The target is YqgQ, from Schleiferilactobacillus.

Target sequence: MPGDIKLRNLYDVQQLLEKFGILVHLGKRLWDIELMTIELEHVYTAGLLDAKIYVKARAVLRRERENELRQQPKNHESSEQQHGR

Starting antibody Fv, with heavy (H:) and light (L:) chains each numbered sequentially: VH: EVQLVESGGGLVRPGRSLRLSCTVSGFTFSDSYMSWVRQAPGKGLEWISFILNKAAFYTKEYAASVKGRFTISRDDSKNIAYLQMNSLKTEDTAVYYCTRSDDSSSYRGSFLILDVWGQGTTVTVSS VL: DIQMTQSPSSLSASVGDRVTITCRTSQDIDDELAWYQQKPGKAPKLLIFDASTLQTGVPSRFSGSGSGTVFTLTISSLQPEDFAAYYCQQYYDDRLTFGQGTRLEIK

Modelled complex:
């Protein structure tokens, strides 16, 4: 698994989860990232990933979440614009 | 400033136990991964163990040379990492360093780069 | 475990020399290799990570290159403070390993 999967961006983590039959598409990038984080934890705690892959994937998801929050307007919990993303 | 301070080293007879402590300051300890690395007199570096953080379920790994005898642990409320060393052998004689890898503020995605080191504590196992 | 072999095991050089240290790995580790410097009686210090990225505060005379199974550390113009031991380390898998070290001595 190391060396077979490059874990550099959100797409790479999506591809990792697809290997376990997990498809995340909720229609908003932030929601997808948050559900992918939960599903990644489930795959890891089930013993299906080694620690290195889990840590790398989680770091990508954390970075992508931070980037998404930085690009959103303030009051993102109450913003109707989040539906169009 | 980031600091790691090891303590608990000393002279001990074979078969006995020691516990090393690594006291941490200057960063968010609970988000870090911690390792122990040792260096026997005149020899190179040997990784001993790591412990990940709560988000990674405190996953631990050990070098084959110490597995079953050494136990790594951490107390996030006290900012201390520990290495419990049981059934010590003369070949465990070394300077023991604690090291930090990955900080929660880092987005490198790199696993177990050892970016901050303590000054080490000396363990001597001798009859 | 991934075996890490450094060459040379030791070398002597003069201030101003260009030196190169090689690390070979028993399997492809992509670019997941770090270099450390250790001066006598001191803890190791991170120099380079991800094969070629300089750690903050490290002088630009240090550089790293390579991917896969062969990596190099280069010091372009040796300074008196560079006489030390150097170690490569892989973080490709969960069982970290170091090279045996290279001792760089003043000629």
């Amino acid at each position: 698994m190391p060396g077979d999967i490059k874990l550099r961006n959100l797409y790479d983590v999506q591809q990792l989860l697809e290997k376990f039959g997990i498809l995340v598409h909720l229609g908003k990038r932030l929601w997808d990232i948050e559900l992918m984080t939960i599903e990644l934890e489930h795959v890891y705690t089930a013993g299906l990933l080694d620690a290195k892959i889990y840590v790398k994937a989680r770091a990508v998801l954390r970075r992508e979440r931070e980037n998404e929050l930085r690009q959103q307007p303030k009051n993102h919990e109450s913003s109707e614009q989040q539906h169009g993303r | 400033e980031v600091q790691l301070v090891e303590s608990g080293g000393g002279l001990v007879r074979p078969g006995r136990s020691l516990r090393l402590s690594c006291t941490v300051s200057g960063f968010t300890f609970s988000d870090s991964y911690m390792s122990w690395v040792r260096q026997a007199p005149g020899k190179g570096l040997e990784w001993i163990s790591f412990i990940l953080n709560k988000a990674a379920f405190y996953t631990k790994e050990y070098a084959a040379s110490v597995k079953g005898r050494f136990t790594i642990s951490r107390d996030d409320s006290k900012n201390i990492a520990y290495l419990q060393m049981n059934s010590l052998k003369t070949e465990d004689t070394a300077v023991y360093y604690c090291t930090r890898s990955d900080d929660s503020s880092s987005y490198r995605g790199s696993f177990l780069i050892l970016d901050v080191w303590g000054q080490g504590t000396t363990v001597t196992v001798s009859s | 475990d991934i075996q890490m072999t450094q060459s040379p095991s030791s070398l002597s050089a003069s201030v101003g020399d260009r030196v190169t240290i090689t690390c070979r790995t028993s399997q492809d580790i992509d670019d997941e290799l770090a270099w450390y410097q250790q001066k006598p009686g001191k803890a190791p210090k991170l120099l380079i990570f991800d094969a070629s990225t300089l750690q903050t505060g490290v002088p630009s005379r240090f550089s790293g290159s390579g991917s896969g199974t062969v990596f190099t550390l280069t010091i372009s113009s040796l300074q008196p403070e560079d006489f030390a031991a150097y170690y490569c380390q892989q973080y490709y898998d969960d069982r970290l390993t170091f090279g045996q070290g290279t001792r760089l001595e003043i000629k």

Every structure and binding effect here comes from computation, not measurement.

## Threonine at H:103

We begin with threonine in place of H:Asp103, a CDR-H3 residue that only grazes the target's Arg62. The resulting variant is predicted to bind about as tightly as the starting design, which remains our working design.

Threonine grazes Arg62 too. Elsewhere, H:Phe57 gains contact with the target's Glu41, and H:Tyr107 loses contact with Arg62. The aspartate's charge apparently contributes little from here.

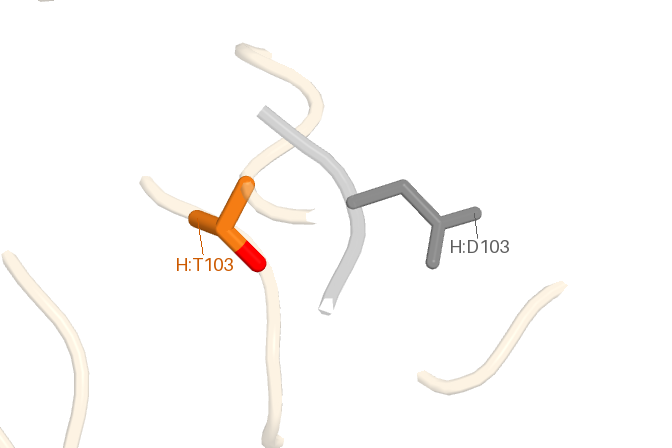
Threonine in place of H:Asp103, with the old side chain gray and the new one orange; target residues, blue in close-ups, are too distant to appear. Each close-up shows one of several predicted models, with close polar atoms joined by dashes; the text goes by what most predictions agree on, which may be fewer bonds.

## Glutamate at H:55

Now glutamate goes in place of H:Ala55, in CDR-H2, whose backbone hydrogen-bonds to the target's Tyr54. Should we adopt it, the target is expected to be held more tightly, so this becomes the working design.

The backbone bond survives, while the glutamate lies against Arg58 and forms salt bridges with Arg58 and Arg62. H:Phe57 also reaches Glu41. These arginines sit a helical turn apart, and a long acidic side chain between them probably explains the gain.

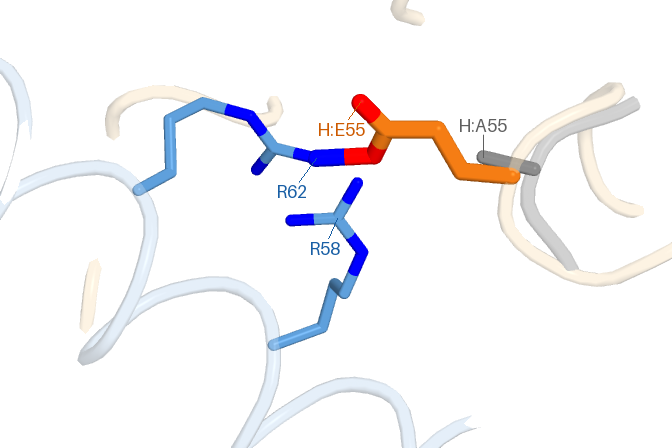
Glutamate in place of H:Ala55, with the target's Arg58 and Arg62.

## Alanine at H:105

Next is alanine in place of H:Ser105, a CDR-H3 residue with no lasting target contact. This variant performs better than the working design in the prediction, and we carry it forward.

Alanine makes no lasting contact either. Instead, L:Asp94 now rests against the target's Ala51 and hydrogen-bonds to its backbone, while approaching the like-charged Asp50. The effect may be indirect, through loop shape, but the contacts do not settle it.

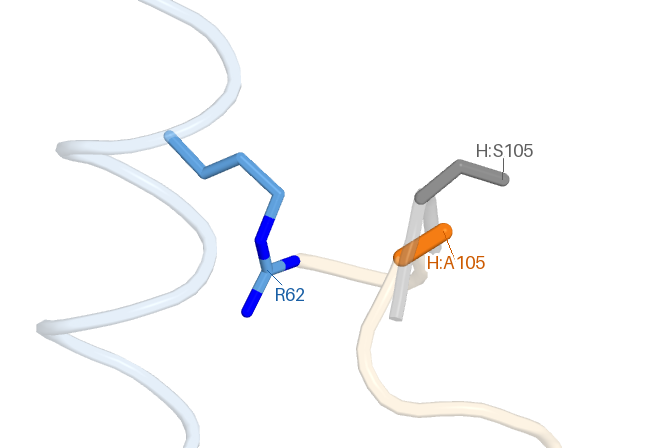
Alanine in place of H:Ser105, with the target's Arg62.

## Phenylalanine at H:56

Consider phenylalanine in place of H:Ala56, which sits against the target's Tyr54. When we model it, the complex is strongly destabilized, so alanine stays.

The ring touches Tyr54, Val55 and Arg58, and the light chain gains contacts with Arg8 and Lys52. But H:Glu55 loses its backbone bond to Tyr54 and its packing against Arg58, and H:Tyr33 leaves Val55. The ring seems to crowd its neighbors, so touching more of the target need not help.

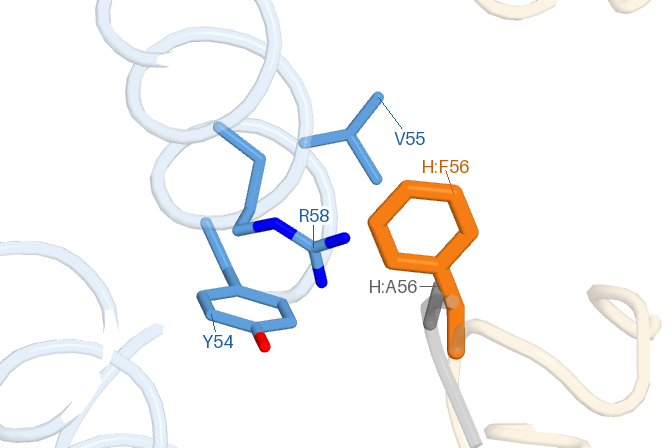
Phenylalanine in place of H:Ala56, with the target's Tyr54, Val55 and Arg58.

## Serine at H:57

One position along, we evaluate serine in place of H:Phe57, which covers the target's Glu41, Tyr44 and Thr45. The result is a predicted looser binder than the working design, and we keep phenylalanine.

Serine only brushes Tyr44, and the binder shifts. H:Ala56 gains a backbone bond to Tyr44, but H:Glu55 loses its salt bridge to Arg62 and L:Asp94 its bond to Ala51. The broad ring probably anchors the binder on this helix.

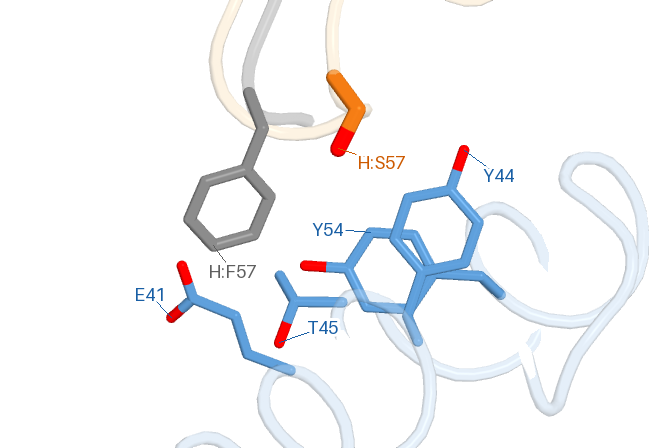
Serine in place of H:Phe57, with the target's Glu41, Tyr44, Thr45 and Tyr54.

## Phenylalanine at H:56, serine at H:57

Here we combine phenylalanine in place of H:Ala56 with serine in place of H:Phe57. The old residues touch Tyr54 and the patch around Tyr44, respectively. Should we adopt both, the target is expected to be held far more weakly, so we take neither.

No reliable binding arrangement emerges, leaving no contacts to interpret. Moving the ring back one position apparently cannot rescue either substitution.

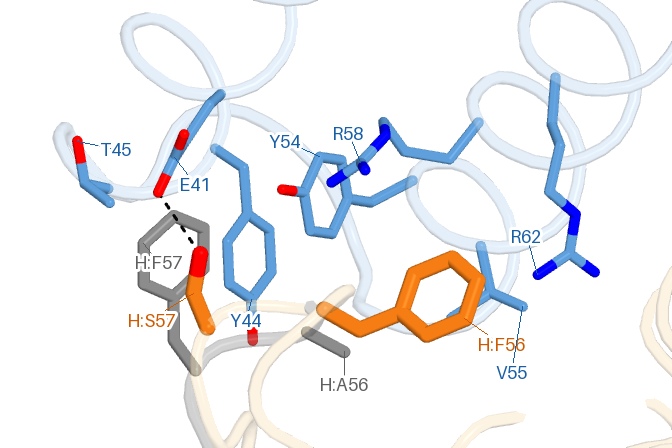
Phenylalanine in place of H:Ala56 and serine in place of H:Phe57, with target residues including Tyr44, Tyr54 and Arg58.

## Alanine at H:55, isoleucine at H:107

Take alanine in place of H:Glu55, the partner of Tyr54, Arg58 and Arg62, together with isoleucine in place of H:Tyr107, which now lies against Ala59 and Arg63. This variant is computed to perform worse than the working design, and we set it aside.

Alanine keeps the backbone bond and still touches Arg58, but the salt bridges go. Isoleucine finds no lasting contact. Either loss could contribute, and we cannot separate them here.

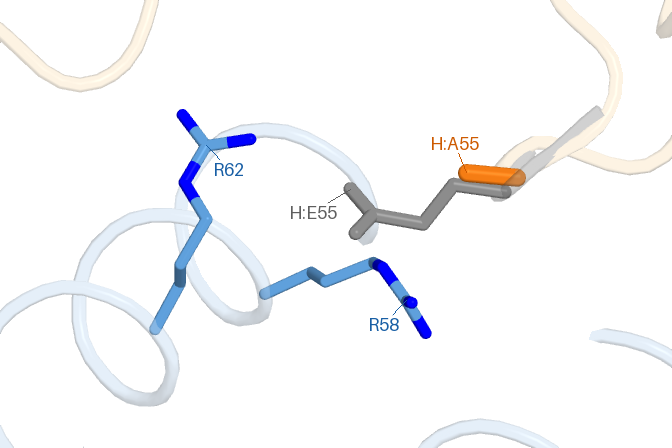
Alanine in place of H:Glu55, with the target's Arg58 and Arg62.

## Alanine at H:55, leucine at L:94

Now alanine in place of H:Glu55 comes with leucine in place of L:Asp94. The glutamate pairs with the arginines; the CDR-L3 aspartate sits near Asp50, touches Ala51 and hydrogen-bonds to the backbone of Ala51 and Lys52. When we model the pair, the complex is destabilized, so both acids stay.

The salt bridges disappear, leucine simply rests against Lys52, and the binder shifts. Any relief from repulsion by Asp50 seems insufficient to offset the polar contacts lost across both sites.

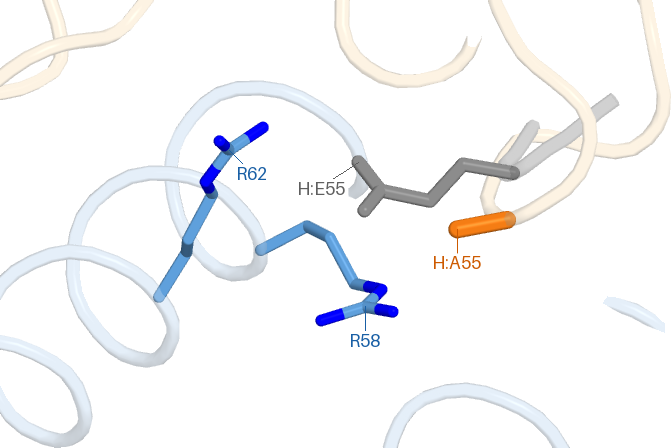
Alanine in place of H:Glu55, from the variant with H:Ala55 and L:Leu94, beside the target's Arg58 and Arg62.

## Lysine at H:55

We next evaluate lysine in place of H:Glu55, with its salt bridges to Arg58 and Arg62. The result is a far looser predicted binder than the working design, and glutamate stays.

The model finds no dependable placement for this variant. Lysine would presumably face repulsion from both arginines, which fits the pattern: negative charge is favored here, neutral alanine less so, and positive charge least.

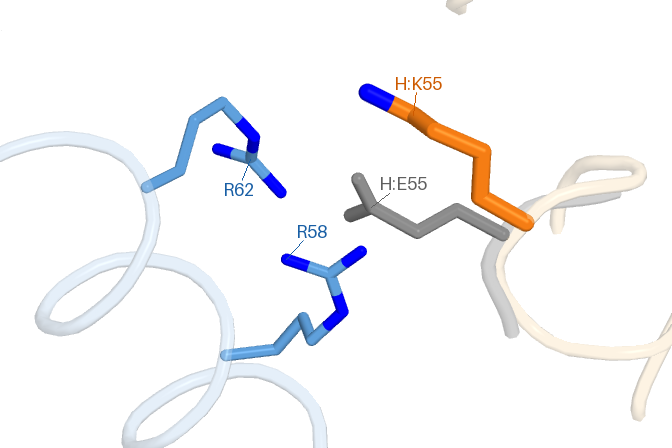
Lysine in place of H:Glu55, overlaid on the working design's pose, with the target's Arg58 and Arg62.

## Valine at H:106, arginine at H:107

Back in CDR-H3, we put valine in place of H:Ser106, which grazes Ala59, and arginine in place of H:Tyr107, which contacts Ala59 and Arg63. Should we adopt these, the target is expected to be held more tightly, and this becomes the working design.

Valine lightly touches Arg62, and H:Arg107 hydrogen-bonds to Arg62 through its backbone. That suggests a better-positioned loop, since the arginines' charges would not attract. We cannot divide the credit between the substitutions here.

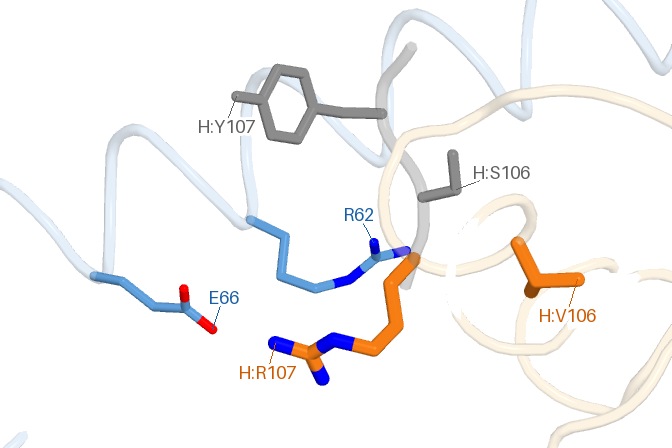
Valine in place of H:Ser106 and arginine in place of H:Tyr107, with the old binder overlaid on the new pose, beside the target's Arg62 and Glu66.

## Phenylalanine at H:56, in a new setting

With that loop changed, we put phenylalanine in place of H:Ala56, still against Tyr54. The variant performs far worse than the working design in the prediction, and we leave it.

The ring again spans Tyr54, Val55 and Arg58. Some contacts appear elsewhere, including a backbone bond from L:Tyr91 to Lys52, but H:Glu55 loses its Tyr54 bond and Arg58 packing, and H:Arg107 loses its Arg62 bond. Crowding remains the likely cause.

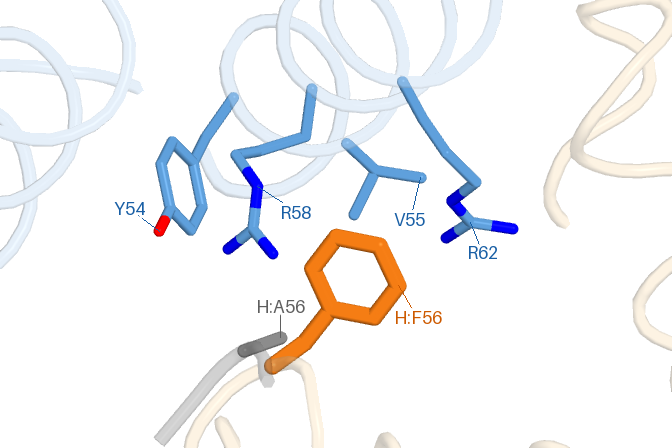
Phenylalanine in place of H:Ala56, with the target's Tyr54, Val55, Arg58 and Arg62.

## Threonine at H:106

Now try threonine in place of H:Val106, which just brushes Arg62. When we model it, the complex is destabilized, so valine remains.

Threonine grazes Ala59 instead, and the backbone bond from H:Arg107 to Arg62 is lost. Threonine has nearly valine's shape, with a hydroxyl replacing a methyl, so a nonpolar side chain here may help position its neighbor.

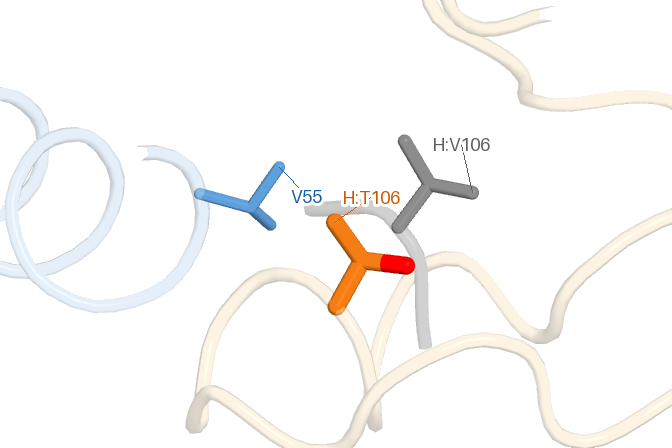
Threonine in place of H:Val106, with the target's Val55.

## Glutamate at L:93

In CDR-L3, we evaluate glutamate in place of L:Asp93, which has no persistent target contact. The variant is predicted to be about as tight a binder as the working design, which we retain.

Glutamate finds no partner either. Keeping the charge and adding a little length seems to matter little here.

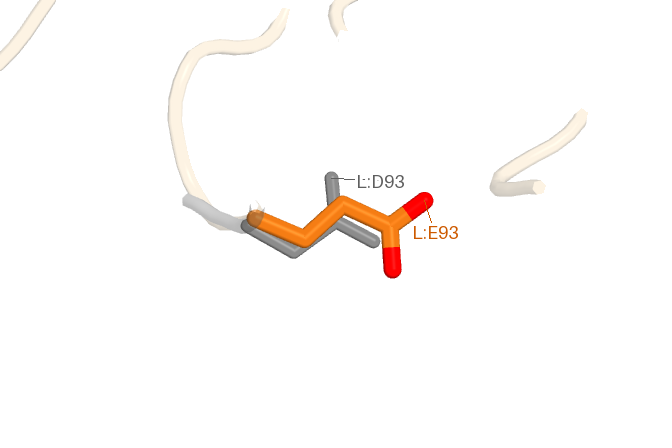
Glutamate in place of L:Asp93, with no target residue near enough to draw.

## Phenylalanine at H:56, proline at H:106

Next come phenylalanine in place of H:Ala56, against Tyr54, and proline in place of H:Val106, at the edge of Arg62. Should we adopt them, the target is expected to be held much more weakly, so the working design stands.

The ring takes its familiar position, proline grazes Ala59, and the backbone bonds from H:Glu55 and H:Arg107 disappear. Phenylalanine alone does similar damage, so we learn little about proline.

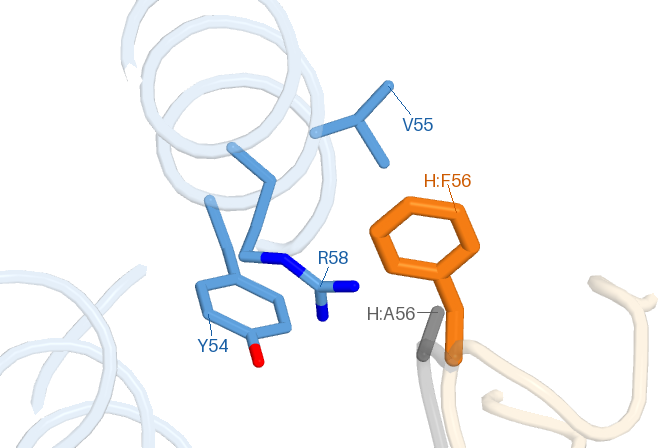
Phenylalanine in place of H:Ala56, from the variant with H:Pro106, beside the target's Tyr54, Val55 and Arg58.

## Leucine at H:111

Consider leucine in place of H:Phe111, the CDR-H3 ring lying across the target's Ala51, Lys52 and Val55. This variant is computed to perform worse than the working design, and we keep the ring.

Leucine still touches Lys52 and Val55 but misses Ala51. Being hydrophobic is apparently not enough; this patch seems to need the ring's breadth.

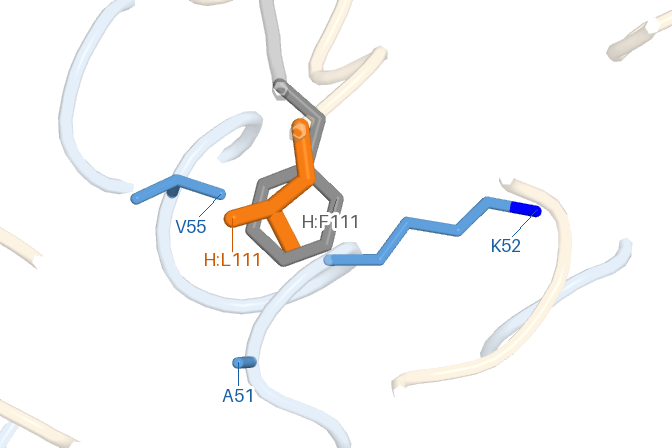
Leucine in place of H:Phe111, with the target's Ala51, Lys52 and Val55.

## Phenylalanine at H:56, glutamate at L:93

Here phenylalanine in place of H:Ala56, against Tyr54, joins glutamate in place of L:Asp93, which has no regular partner. When we model them, the complex is greatly destabilized, and we carry neither forward.

Glutamate just reaches Lys52, while the ring meets Tyr54, Val55 and Arg58. H:Glu55 and H:Arg107 lose their backbone bonds, and H:Phe111 leaves Ala51. Since this glutamate is about neutral alone, phenylalanine is the likely cause.

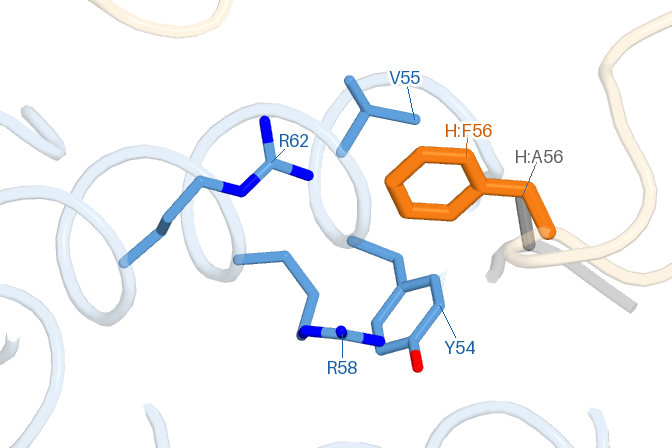
Phenylalanine in place of H:Ala56, from the variant with L:Glu93, beside the target's Tyr54, Val55, Arg58 and Arg62.

## Glutamate at L:94

We evaluate glutamate in place of L:Asp94, which in this working design merely sits near the like-charged Asp50. The result is predicted to be about as tight a binder as the working design, so aspartate stays.

Glutamate touches Ala51 and hydrogen-bonds to its backbone, yet remains near Asp50. Those additions may be too small to matter, or offset by the longer chain's flexibility.

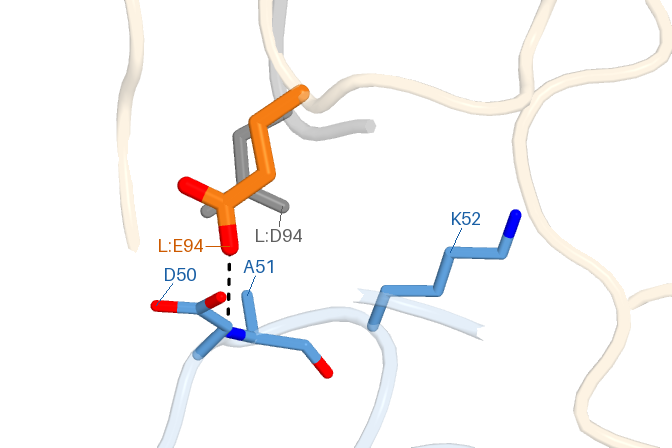
Glutamate in place of L:Asp94, with the target's Asp50, Ala51 and Lys52.

## What this target wants

Our best design carries H:Glu55, H:Ala105, H:Val106 and H:Arg107. It is predicted to bind far better than the start, with moderate confidence in the modeled interface.

Final sequence: VH: EVQLVESGGGLVRPGRSLRLSCTVSGFTFSDSYMSWVRQAPGKGLEWISFILNKEAFYTKEYAASVKGRFTISRDDSKNIAYLQMNSLKTEDTAVYYCTRSDDSAVRRGSFLILDVWGQGTTVTVSS VL: DIQMTQSPSSLSASVGDRVTITCRTSQDIDDELAWYQQKPGKAPKLLIFDASTLQTGVPSRFSGSGSGTVFTLTISSLQPEDFAAYYCQQYYDDRLTFGQGTRLEIK

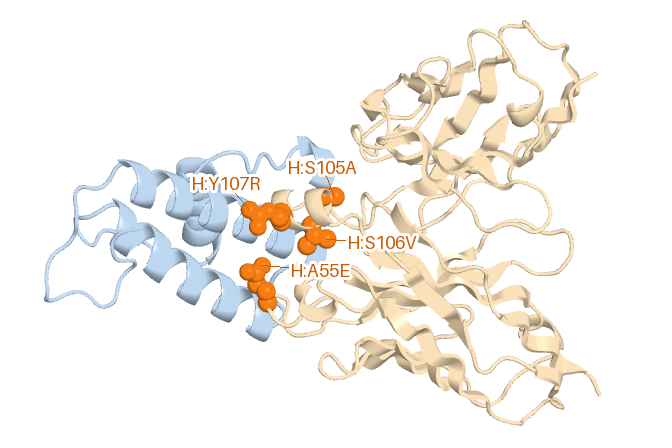
The whole final complex, with the target pale blue, the binder pale orange and the changed side chains as orange spheres.

The predictions favor an acid at H:55 facing Arg58 and Arg62, and a small residue at H:56 against Tyr54. They favor aromatic rings at H:57, over Glu41, Tyr44 and Thr45, and at H:111, over Ala51, Lys52 and Val55. In CDR-H3 they prefer alanine at H:105 and nonpolar valine at H:106, alongside H:Arg107 with its backbone bond to Arg62.

The modeled interface also uses H:Thr59 against Tyr44, L:Glu32 paired with Lys52 and Lys56, and L:Tyr92 against Gly3 and Lys52, though none of these is varied here. Threonine at H:103 and glutamate at L:93 or L:94 make little predicted difference.

The predictions argue against shrinking either ring or making H:106 polar, and most strongly against positive charge at H:55 or a bulky ring at H:56.